# Fitting a nanobody to a bacterial toxin

This site on a bacterial toxin poses a mixed chemical problem. Its helices display aromatic rings that invite greasy partners, while nearby basic side chains and polar loops call for counter-charges and hydrogen bonds. A nanobody has to serve both with its framework and three binding loops, CDR1 to CDR3.

The target sequence is: MSSPEAPRRIALSPRAKQDFIDILRYTGETWGQEQLHAYRNKLDGALQRIARNPSIGNRAPELPETHRLYFAGSHVIVYRAQDSSIALVRILHQRMSLTRHL

The starting nanobody is: EVQLVESGGGVVQPGGSLRLSCAASGFTFNKYIMYWYRQAAGIERELIASIDSDGFTLYVDSVKGRFTISRDNSENTMYLQMNSLRAEDTGLYYCAAGGPVGSPSLDYWGQGTLVTVSS

Co-folded model of the target and the binder:
């Protein structure tokens, strides 16, 4: 009996985890807890879309060909698709230099 | 040359409404996070609302539920609909463009439009 293929797992690097924490802390301090939860849900939704379709993000000339960028409003998610997973490299503000922050 | 030009300010009674506009030119508007700030006399300029490039909005508690930020990327314009205005909303309203992580990343500012809420 074949099983349905599971969606790809997202693995956050230690730096991507810290990025996520920093973003949520800033959001909570600036906009309050209710809107922190709303923004977290927005970012979680972006991660789910990447997991369902890893080719949804764009490539960038300043990054290796394995890397993709997915723009989630104020932030860009930098990730790599692997055979069975998605490696989350960074979550950066969309105006930050990719080469300086990777 | 980058320009942000606010308009729509005026005098209004408490409980009234105003709609502010911020017309942008000289940069790729649809890729910027847009902000409204205000400054009352004797008070530091304060952030009140933001809208990101895909339309997600955030508000500080003092305006949440009364103000609505929006943008029209085809017209390079941001708006602030202000309802249920109070005396404490009086001040100079600025639009700004940049990122949320840093005040240093706020690249552009308008000159402001005055809102006066008085009986």
């Amino acid at each position: 009996m074949s099983s349905p293929e599971a969606p790809r797992r997202i693995a956050l690097s230690p730096r991507a985890k810290q990025d996520f924490i920093d973003i949520l802390r800033y959001t909570g301090e600036t906009w309050g807890q209710e809107q922190l939860h709303a923004y977290r849900n927005k970012l979680d939704g972006a991660l789910q879309r990447i997991a369902r379709n890893p080719s949804i993000g764009n490539r960038a000339p300043e990054l290796p060909e394995t890397h993709r960028l997915y723009f989630a409003g104020s932030h860009v998610i930098v990730y790599r698709a692997q055979d069975s997973s998605i490696a989350l490299v960074r979550i950066l503000h969309q105006r930050m230099s990719l080469t300086r922050h990777l | 040359e980058v320009q942000l030009v606010e308009s729509g300010g005026g005098v209004v009674q408490p409980g009234g409404s105003l709609r502010l506009s911020c017309a942008a030119s000289g940069f790729t508007f649809n890729k910027y996070i847009m902000y409204w700030y205000r400054q009352a006399a004797g008070i530091e300029r304060e952030l009140i609302a933001s809208i990101d490039s895909d339309g997600f909005t955030l508000y500080v508690d003092s305006v949440k539920g009364r103000f609505t930020i929006s943008r029209d990327n085809s017209e390079n314009t941001m708006y602030l609909q202000m309802n249920s205005l109070r005396a404490e909303d009086t001040g100079l309203y600025y639009c700004a463009a940049g990122g949320p992580v840093g005040s240093p990343s706020l690249d552009y500012w308008g000159q402001g439009t005055l809102v006066t809420v008085s009986s």

All structures and binding outcomes here come from computation, and none has been measured. Numbering runs sequentially along each chain, and residues belong to the nanobody unless marked as the toxin's. Each candidate is built from, and compared with, the best design so far, called the parent sequence.

## The toxin's helical face and the stretch around H93

What happens with Y32->V/F56->L/P100->Y? Y32 hydrogen-bonds to toxin R95, F56 lies against toxin A38, Y39 and K42, and P100 rests on toxin H93.

Result: Computed binding goes down sharply, and the model finds no reliable placement. Losing the aromatic rings may cost more than the new tyrosine returns.

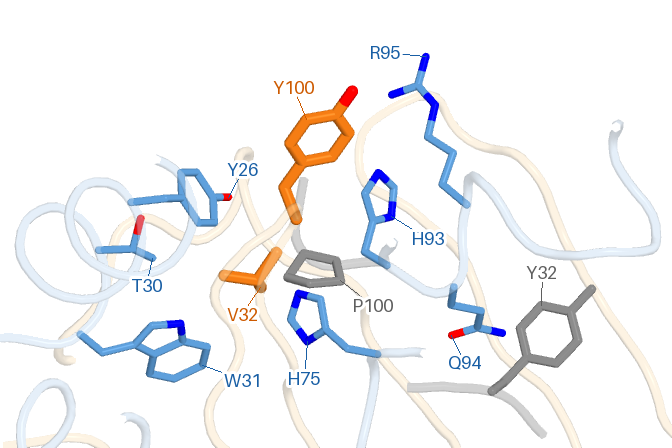
P100->Y and Y32->V are shown with toxin H93 and R95, with old side chains gray, new ones orange and toxin residues blue. These views use one predicted model apiece and draw its polar contacts as dashes; the text goes by what most predictions agree on, which may be fewer bonds.

How does I33->T/S50->Y/F56->A/Y59->D fare? Besides F56, it alters I33, against toxin S74 and H93; S50, against toxin W31; and Y59, whose backbone bonds to toxin Q35.

Result: It is expected to hurt greatly. The pose is uncertain, but stripping F56 to a methyl group plausibly leaves a gap.

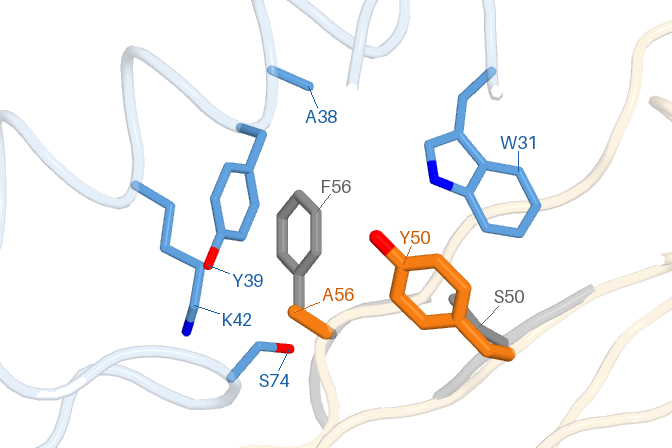
S50->Y and F56->A are laid onto the parent's pose by toxin W31, Y39 and K42.

What about K31->R/V101->G? The backbone of K31 bonds to toxin Q94, while V101 only grazes toxin H93 and M96.

Result: This candidate is less likely to bind, by the model. Without a settled pose, the contacts offer no explanation.

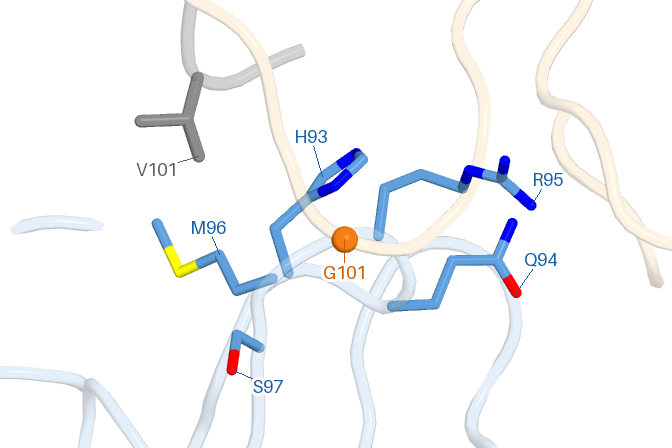
V101->G is overlaid on the parent's pose near toxin H93 and M96.

Where does I33->V/F56->Y/P100->R/V101->I lead? I33, P100 and V101 gather around toxin H93, and F56 covers toxin Y39.

Result: Predicted binding falls steeply, and placement is unreliable. Arginine may be unwelcome on a surface that already carries toxin R95.

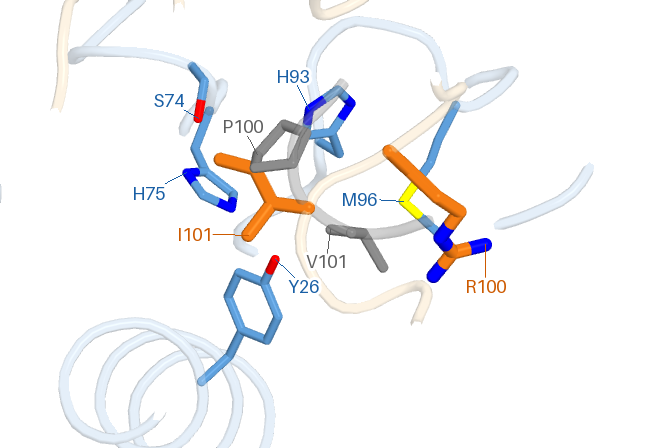
V101->I and P100->R are shown with toxin H75, H93 and M96.

What follows from G99->H/D107->Y? G99 brushes toxin H93, and D107 has no lasting partner.

Result: The pair is predicted to diminish binding, with no dependable structure. Histidine may be too bulky for a loop shape that glycine allows.

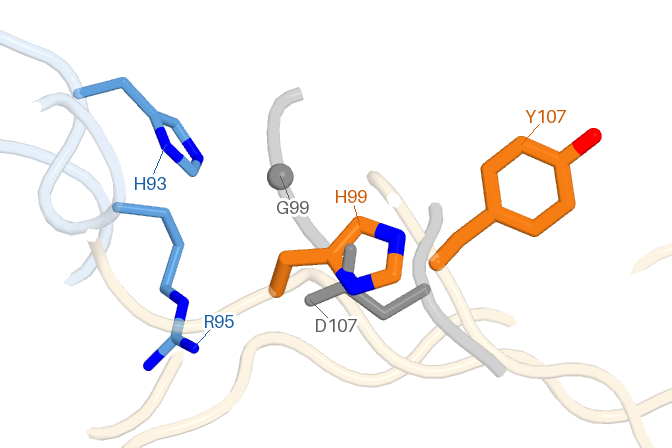
G99->H and D107->Y appear on the parent's pose with toxin H93 and R95.

What does K31->R/I33->A/P100->S/D107->E do? It lengthens K31, beside toxin Q94, and the idle D107, and shrinks the residues leaning on toxin H93.

Result: It is predicted to boost binding and becomes the parent sequence. S100 hydrogen-bonds to toxin Y39, S74 and H75, and E107 forms a salt bridge with toxin R95. R31 keeps the backbone bond, while A33 scarcely reaches toxin S74. Serine's hydroxyl and glutamate's extra reach are plausible contributors, though the replacements arrive together.

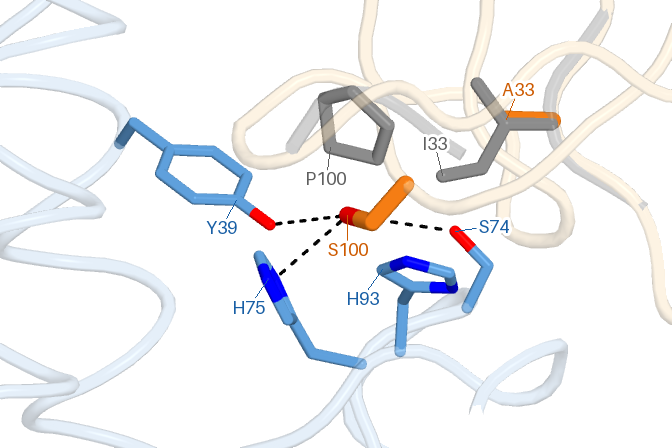
P100->S and I33->A are shown in the new pose with toxin Y39, S74 and H75.

## Around toxin K42, H75 and R95

How does the site take D52->R/G102->A/S103->T? D52 pairs with toxin K42, G102 skims toxin Y26, and S103 hydrogen-bonds to toxin H75.

Result: The candidate is expected to be a much weaker binder and cannot be placed reliably. Arginine facing lysine probably turns attraction into repulsion.

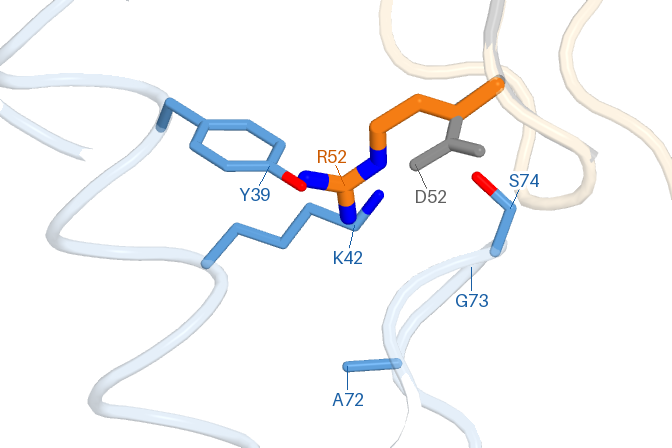
D52->R is laid onto the parent's pose beside toxin K42 and G73.

What of S100->P/G102->Y/S103->Y/E107->D? S100, G102 and S103 sit around toxin H75, and E107 pairs with toxin R95.

Result: Computed binding drops heavily, with no trustworthy pose. The tyrosines may crowd a loop that also loses its serine hydrogen bonds.

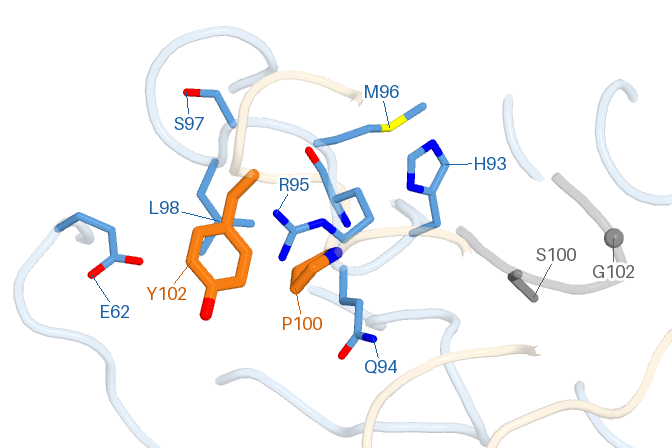
G102->Y and S100->P are overlaid on the parent's pose with toxin H93 and R95.

How does R31->N/D54->Y/S100->E compare? R31 bonds through its backbone to toxin Q94, D54 pairs with toxin K42, and S100 nestles against toxin S74 and H75.

Result: It is expected to hurt badly. The structure is unresolved, but removing an acid beside toxin K42 is one likely cost.

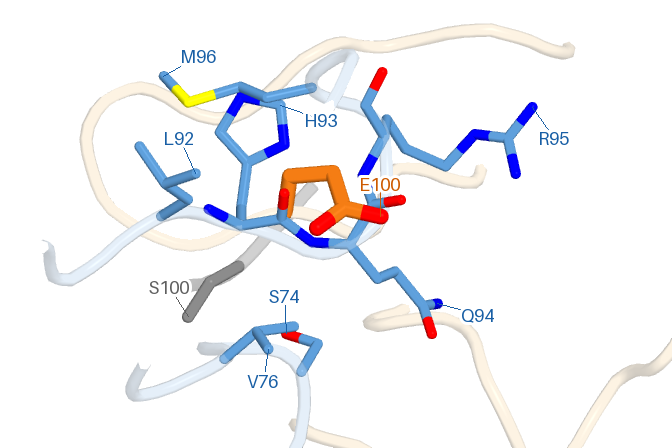
S100->E appears on the parent's pose near toxin S74 and H93.

What does S100->P/E107->D do alone? It restores the starting residues where serine bonds to toxin Y39, S74 and H75 and glutamate meets toxin R95.

Result: Computed binding goes down. The nanobody shifts, and neither new residue keeps a steady contact, suggesting that S100, E107 or both matter.

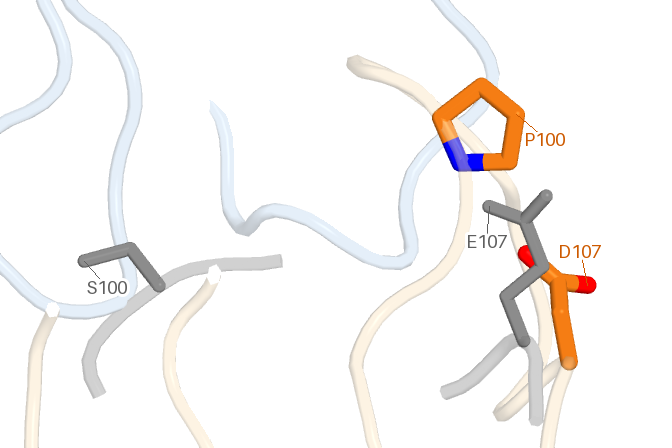
S100->P and E107->D are shown in the new pose, with no toxin residue close enough to draw.

And R31->K/L58->Y/G99->A? R31 meets toxin Q94, L58 rests on toxin W31 and Q35, and G99 grazes toxin H93.

Result: The candidate is far less likely to bind, by the model, and its placement is uncertain. Added bulk at 58 or 99 may spoil the fit.

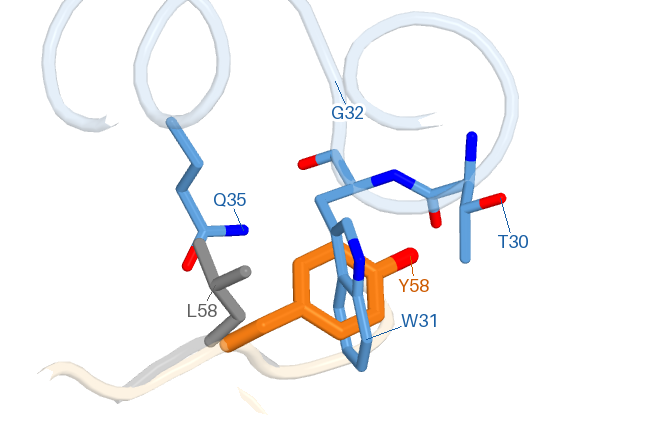
L58->Y is laid onto the parent's pose by toxin W31 and Q35.

What happens with R31->K/S100->P/E107->D? These positions contact toxin Q94, H75 and R95 respectively, and reverting them leaves only A33 changed from the start.

Result: It is predicted to diminish binding. K31 keeps the backbone bond and P100 still touches toxin S74 and H75, but the serine's hydrogen bonds and the salt bridge disappear. A33 alone apparently cannot match the parent sequence.

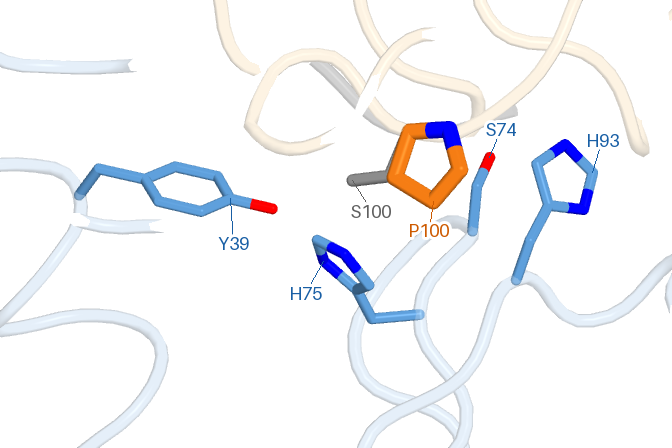
S100->P is shown with toxin Y39, S74, H75 and H93.

How does R31->W/S100->Q/E107->W fare? It puts larger side chains at those same contacts with toxin Q94, H75 and R95.

Result: A weaker binder is expected. In a shifted pose, W31 merely brushes toxin Q94 and Q100 has no stable partner. W107 lies against toxin R95, perhaps a poor substitute for a charge pair.

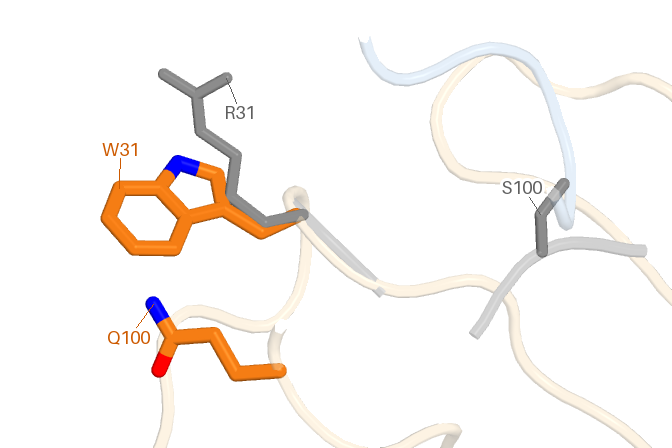
S100->Q and R31->W are shown in the new pose, with no toxin residue near enough to draw.

## Toxin W31 and the stretch beyond Q94

What comes of V101->G/P104->R? V101 now touches toxin Y39 and makes a backbone bond to toxin W31, while P104 leans on toxin Y26.

Result: Computed binding goes up, and this becomes the parent sequence. The nanobody repositions: G101 makes a backbone bond to toxin E62, A33 makes one to toxin Q94, and Y32 leaves toxin R95 for F71. R104 has no steady partner. A more flexible CDR3 may permit the move, but V101->G also appeared in an earlier losing candidate, so context seems to matter.

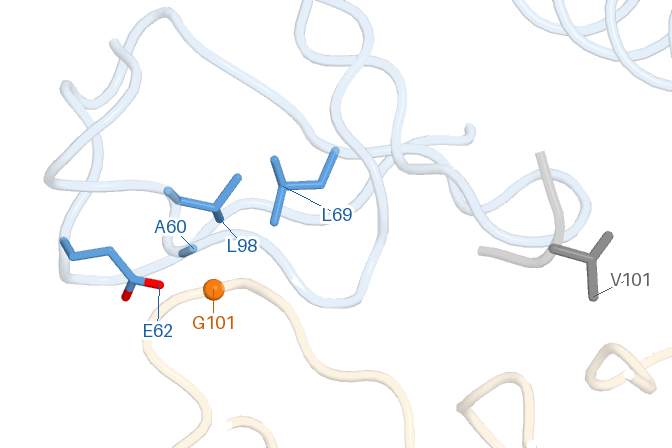
V101->G is shown in the new pose with toxin E62 and L69.

What about D52->T/F56->Y/S100->R? D52 pairs with toxin K42, F56 covers toxin Y39, and S100 now touches toxin F71.

Result: This is expected to hurt greatly, leaving no reliable pose. Losing an acid while adding a base probably suits this basic site poorly.

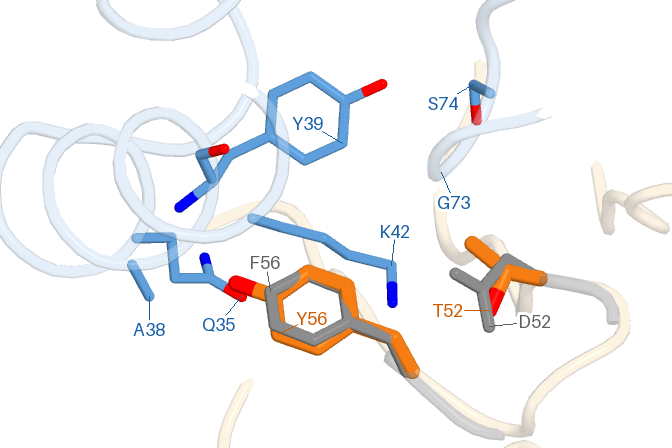
F56->Y and D52->T are overlaid on the parent's pose by toxin Y39 and K42.

Where does S50->M/D54->E/L106->P lead? S50 touches toxin W31, D54 pairs with toxin K42, and L106 rests on toxin R95.

Result: The candidate is expected to be a stronger binder and becomes the parent sequence. M50 stays on toxin W31, E54 retains the salt bridge, and P106 lets go. Y32 gains contact with toxin M96, though R104 comes near the like-charged toxin R95. Methionine may cover tryptophan better than serine does, but its share is not isolated.

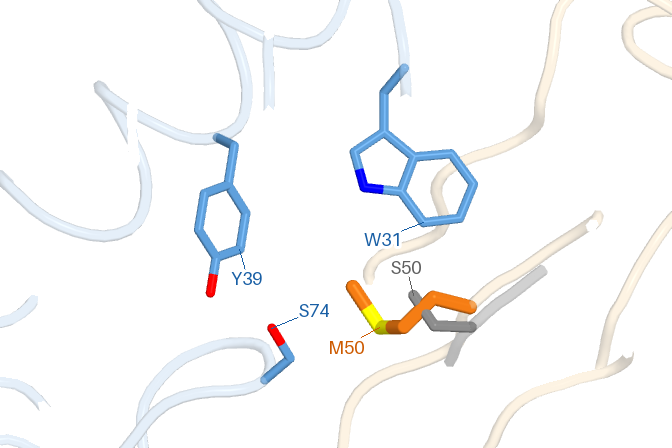
S50->M is shown with toxin W31, Y39 and S74.

How does R31->D/A33->L/M50->S/G98->L compare? R31 now lies against toxin F71 and L102, A33 against toxin S74 and M50 against toxin W31, while G98 skims toxin Q94.

Result: Computed binding goes down sharply. L33, S50 and L98 all contact the toxin, but D31 only grazes toxin R95, and the shifted pose pulls F27 and Y32 off toxin M96. The leucines may wedge CDR1 away.

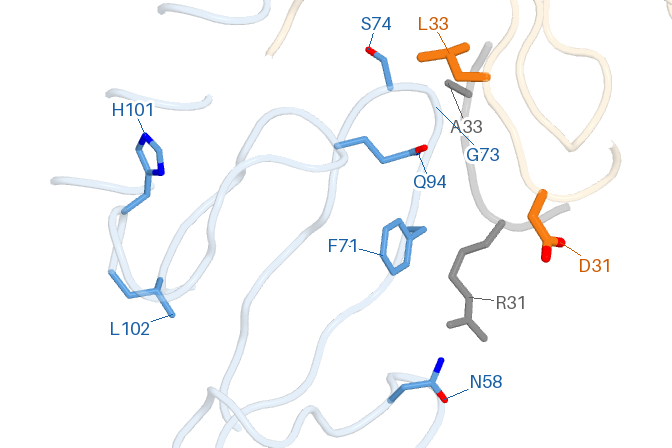
R31->D and A33->L are shown with toxin F71, S74 and L102.

What does R31->K/Y32->N/D52->S/G101->A do? R31 and Y32 contact toxin F71 and the toxin's tail, D52 pairs with toxin K42, and G101's backbone now bonds to toxin H93.

Result: It is predicted to diminish binding. K31 still holds toxin L102 and A101 touches toxin R95, but N32 keeps only toxin T99 and S52 forms no salt bridge. The missing ring and charge are likely costs.

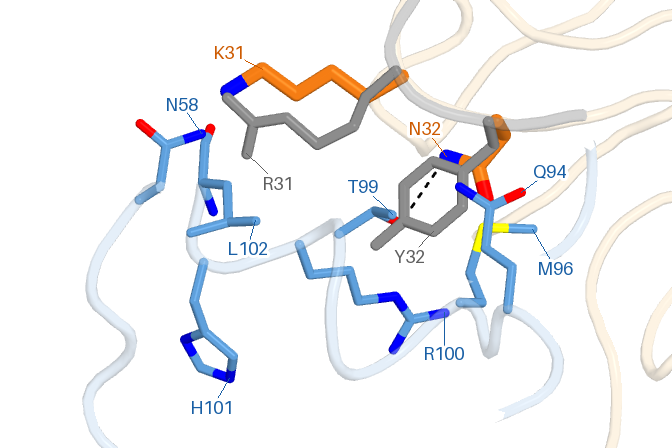
Y32->N and R31->K are shown with toxin M96, T99 and L102.

How does the site take F27->G/Y32->I/F56->Y/G99->P? F27 and Y32 press on toxin M96, F56 covers toxin Y39, and G99 bonds backbone to backbone with toxin Q94.

Result: The candidate is much less likely to bind, by the model, with no settled pose. CDR1 loses aromatic surface, and proline may disrupt the backbone pairing.

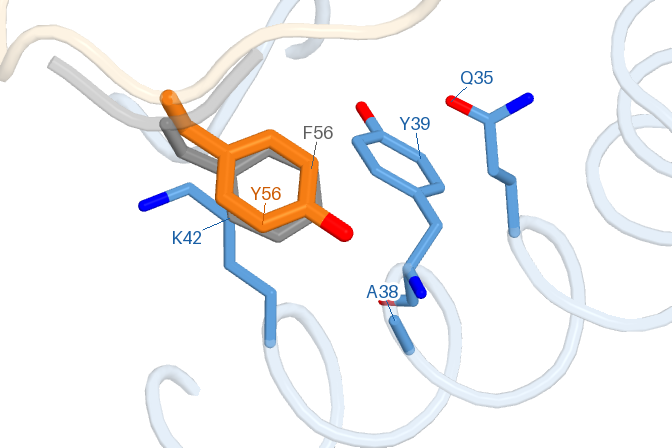
F56->Y is shown with toxin A38, Y39 and K42.

## The whole interface

The best design is the S50->M/D54->E/L106->P candidate, which also inherits K31->R/I33->A/P100->S/D107->E and V101->G/P104->R. It has a confidently modelled interface and is predicted to bind far better than the start.

Its sequence is: EVQLVESGGGVVQPGGSLRLSCAASGFTFNRYAMYWYRQAAGIERELIAMIDSEGFTLYVDSVKGRFTISRDNSENTMYLQMNSLRAEDTGLYYCAAGGSGGSRSPEYWGQGTLVTVSS

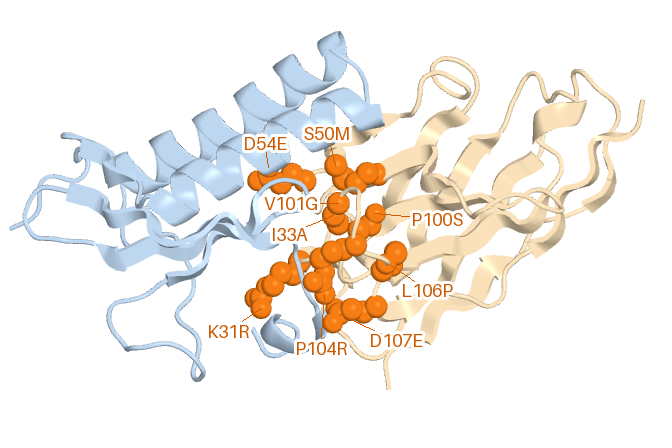
The final complex shows the toxin in pale blue, the nanobody in pale orange and the changed side chains as orange spheres.

On the helical face, the predictions favor hydrophobic cover: L47, M50, L58 and V60 around toxin W31, and F56 across toxin A38, Y39 and K42. They also favor acids opposite the toxin's bases, with D52 and E54 at toxin K42 and E107 at toxin R95. The toxin's tail takes aromatic F27 and Y32 against M96, and the long R31 side chain against L102. Small residues at 33, 99 and 101 appear to let the backbone bond to toxin H93 and Q94, and serine is preferred at 100.

Although the replacements come in groups, the predictions argue against removing those acids, replacing Y32 or F56, or adding bulk from position 98 to 103.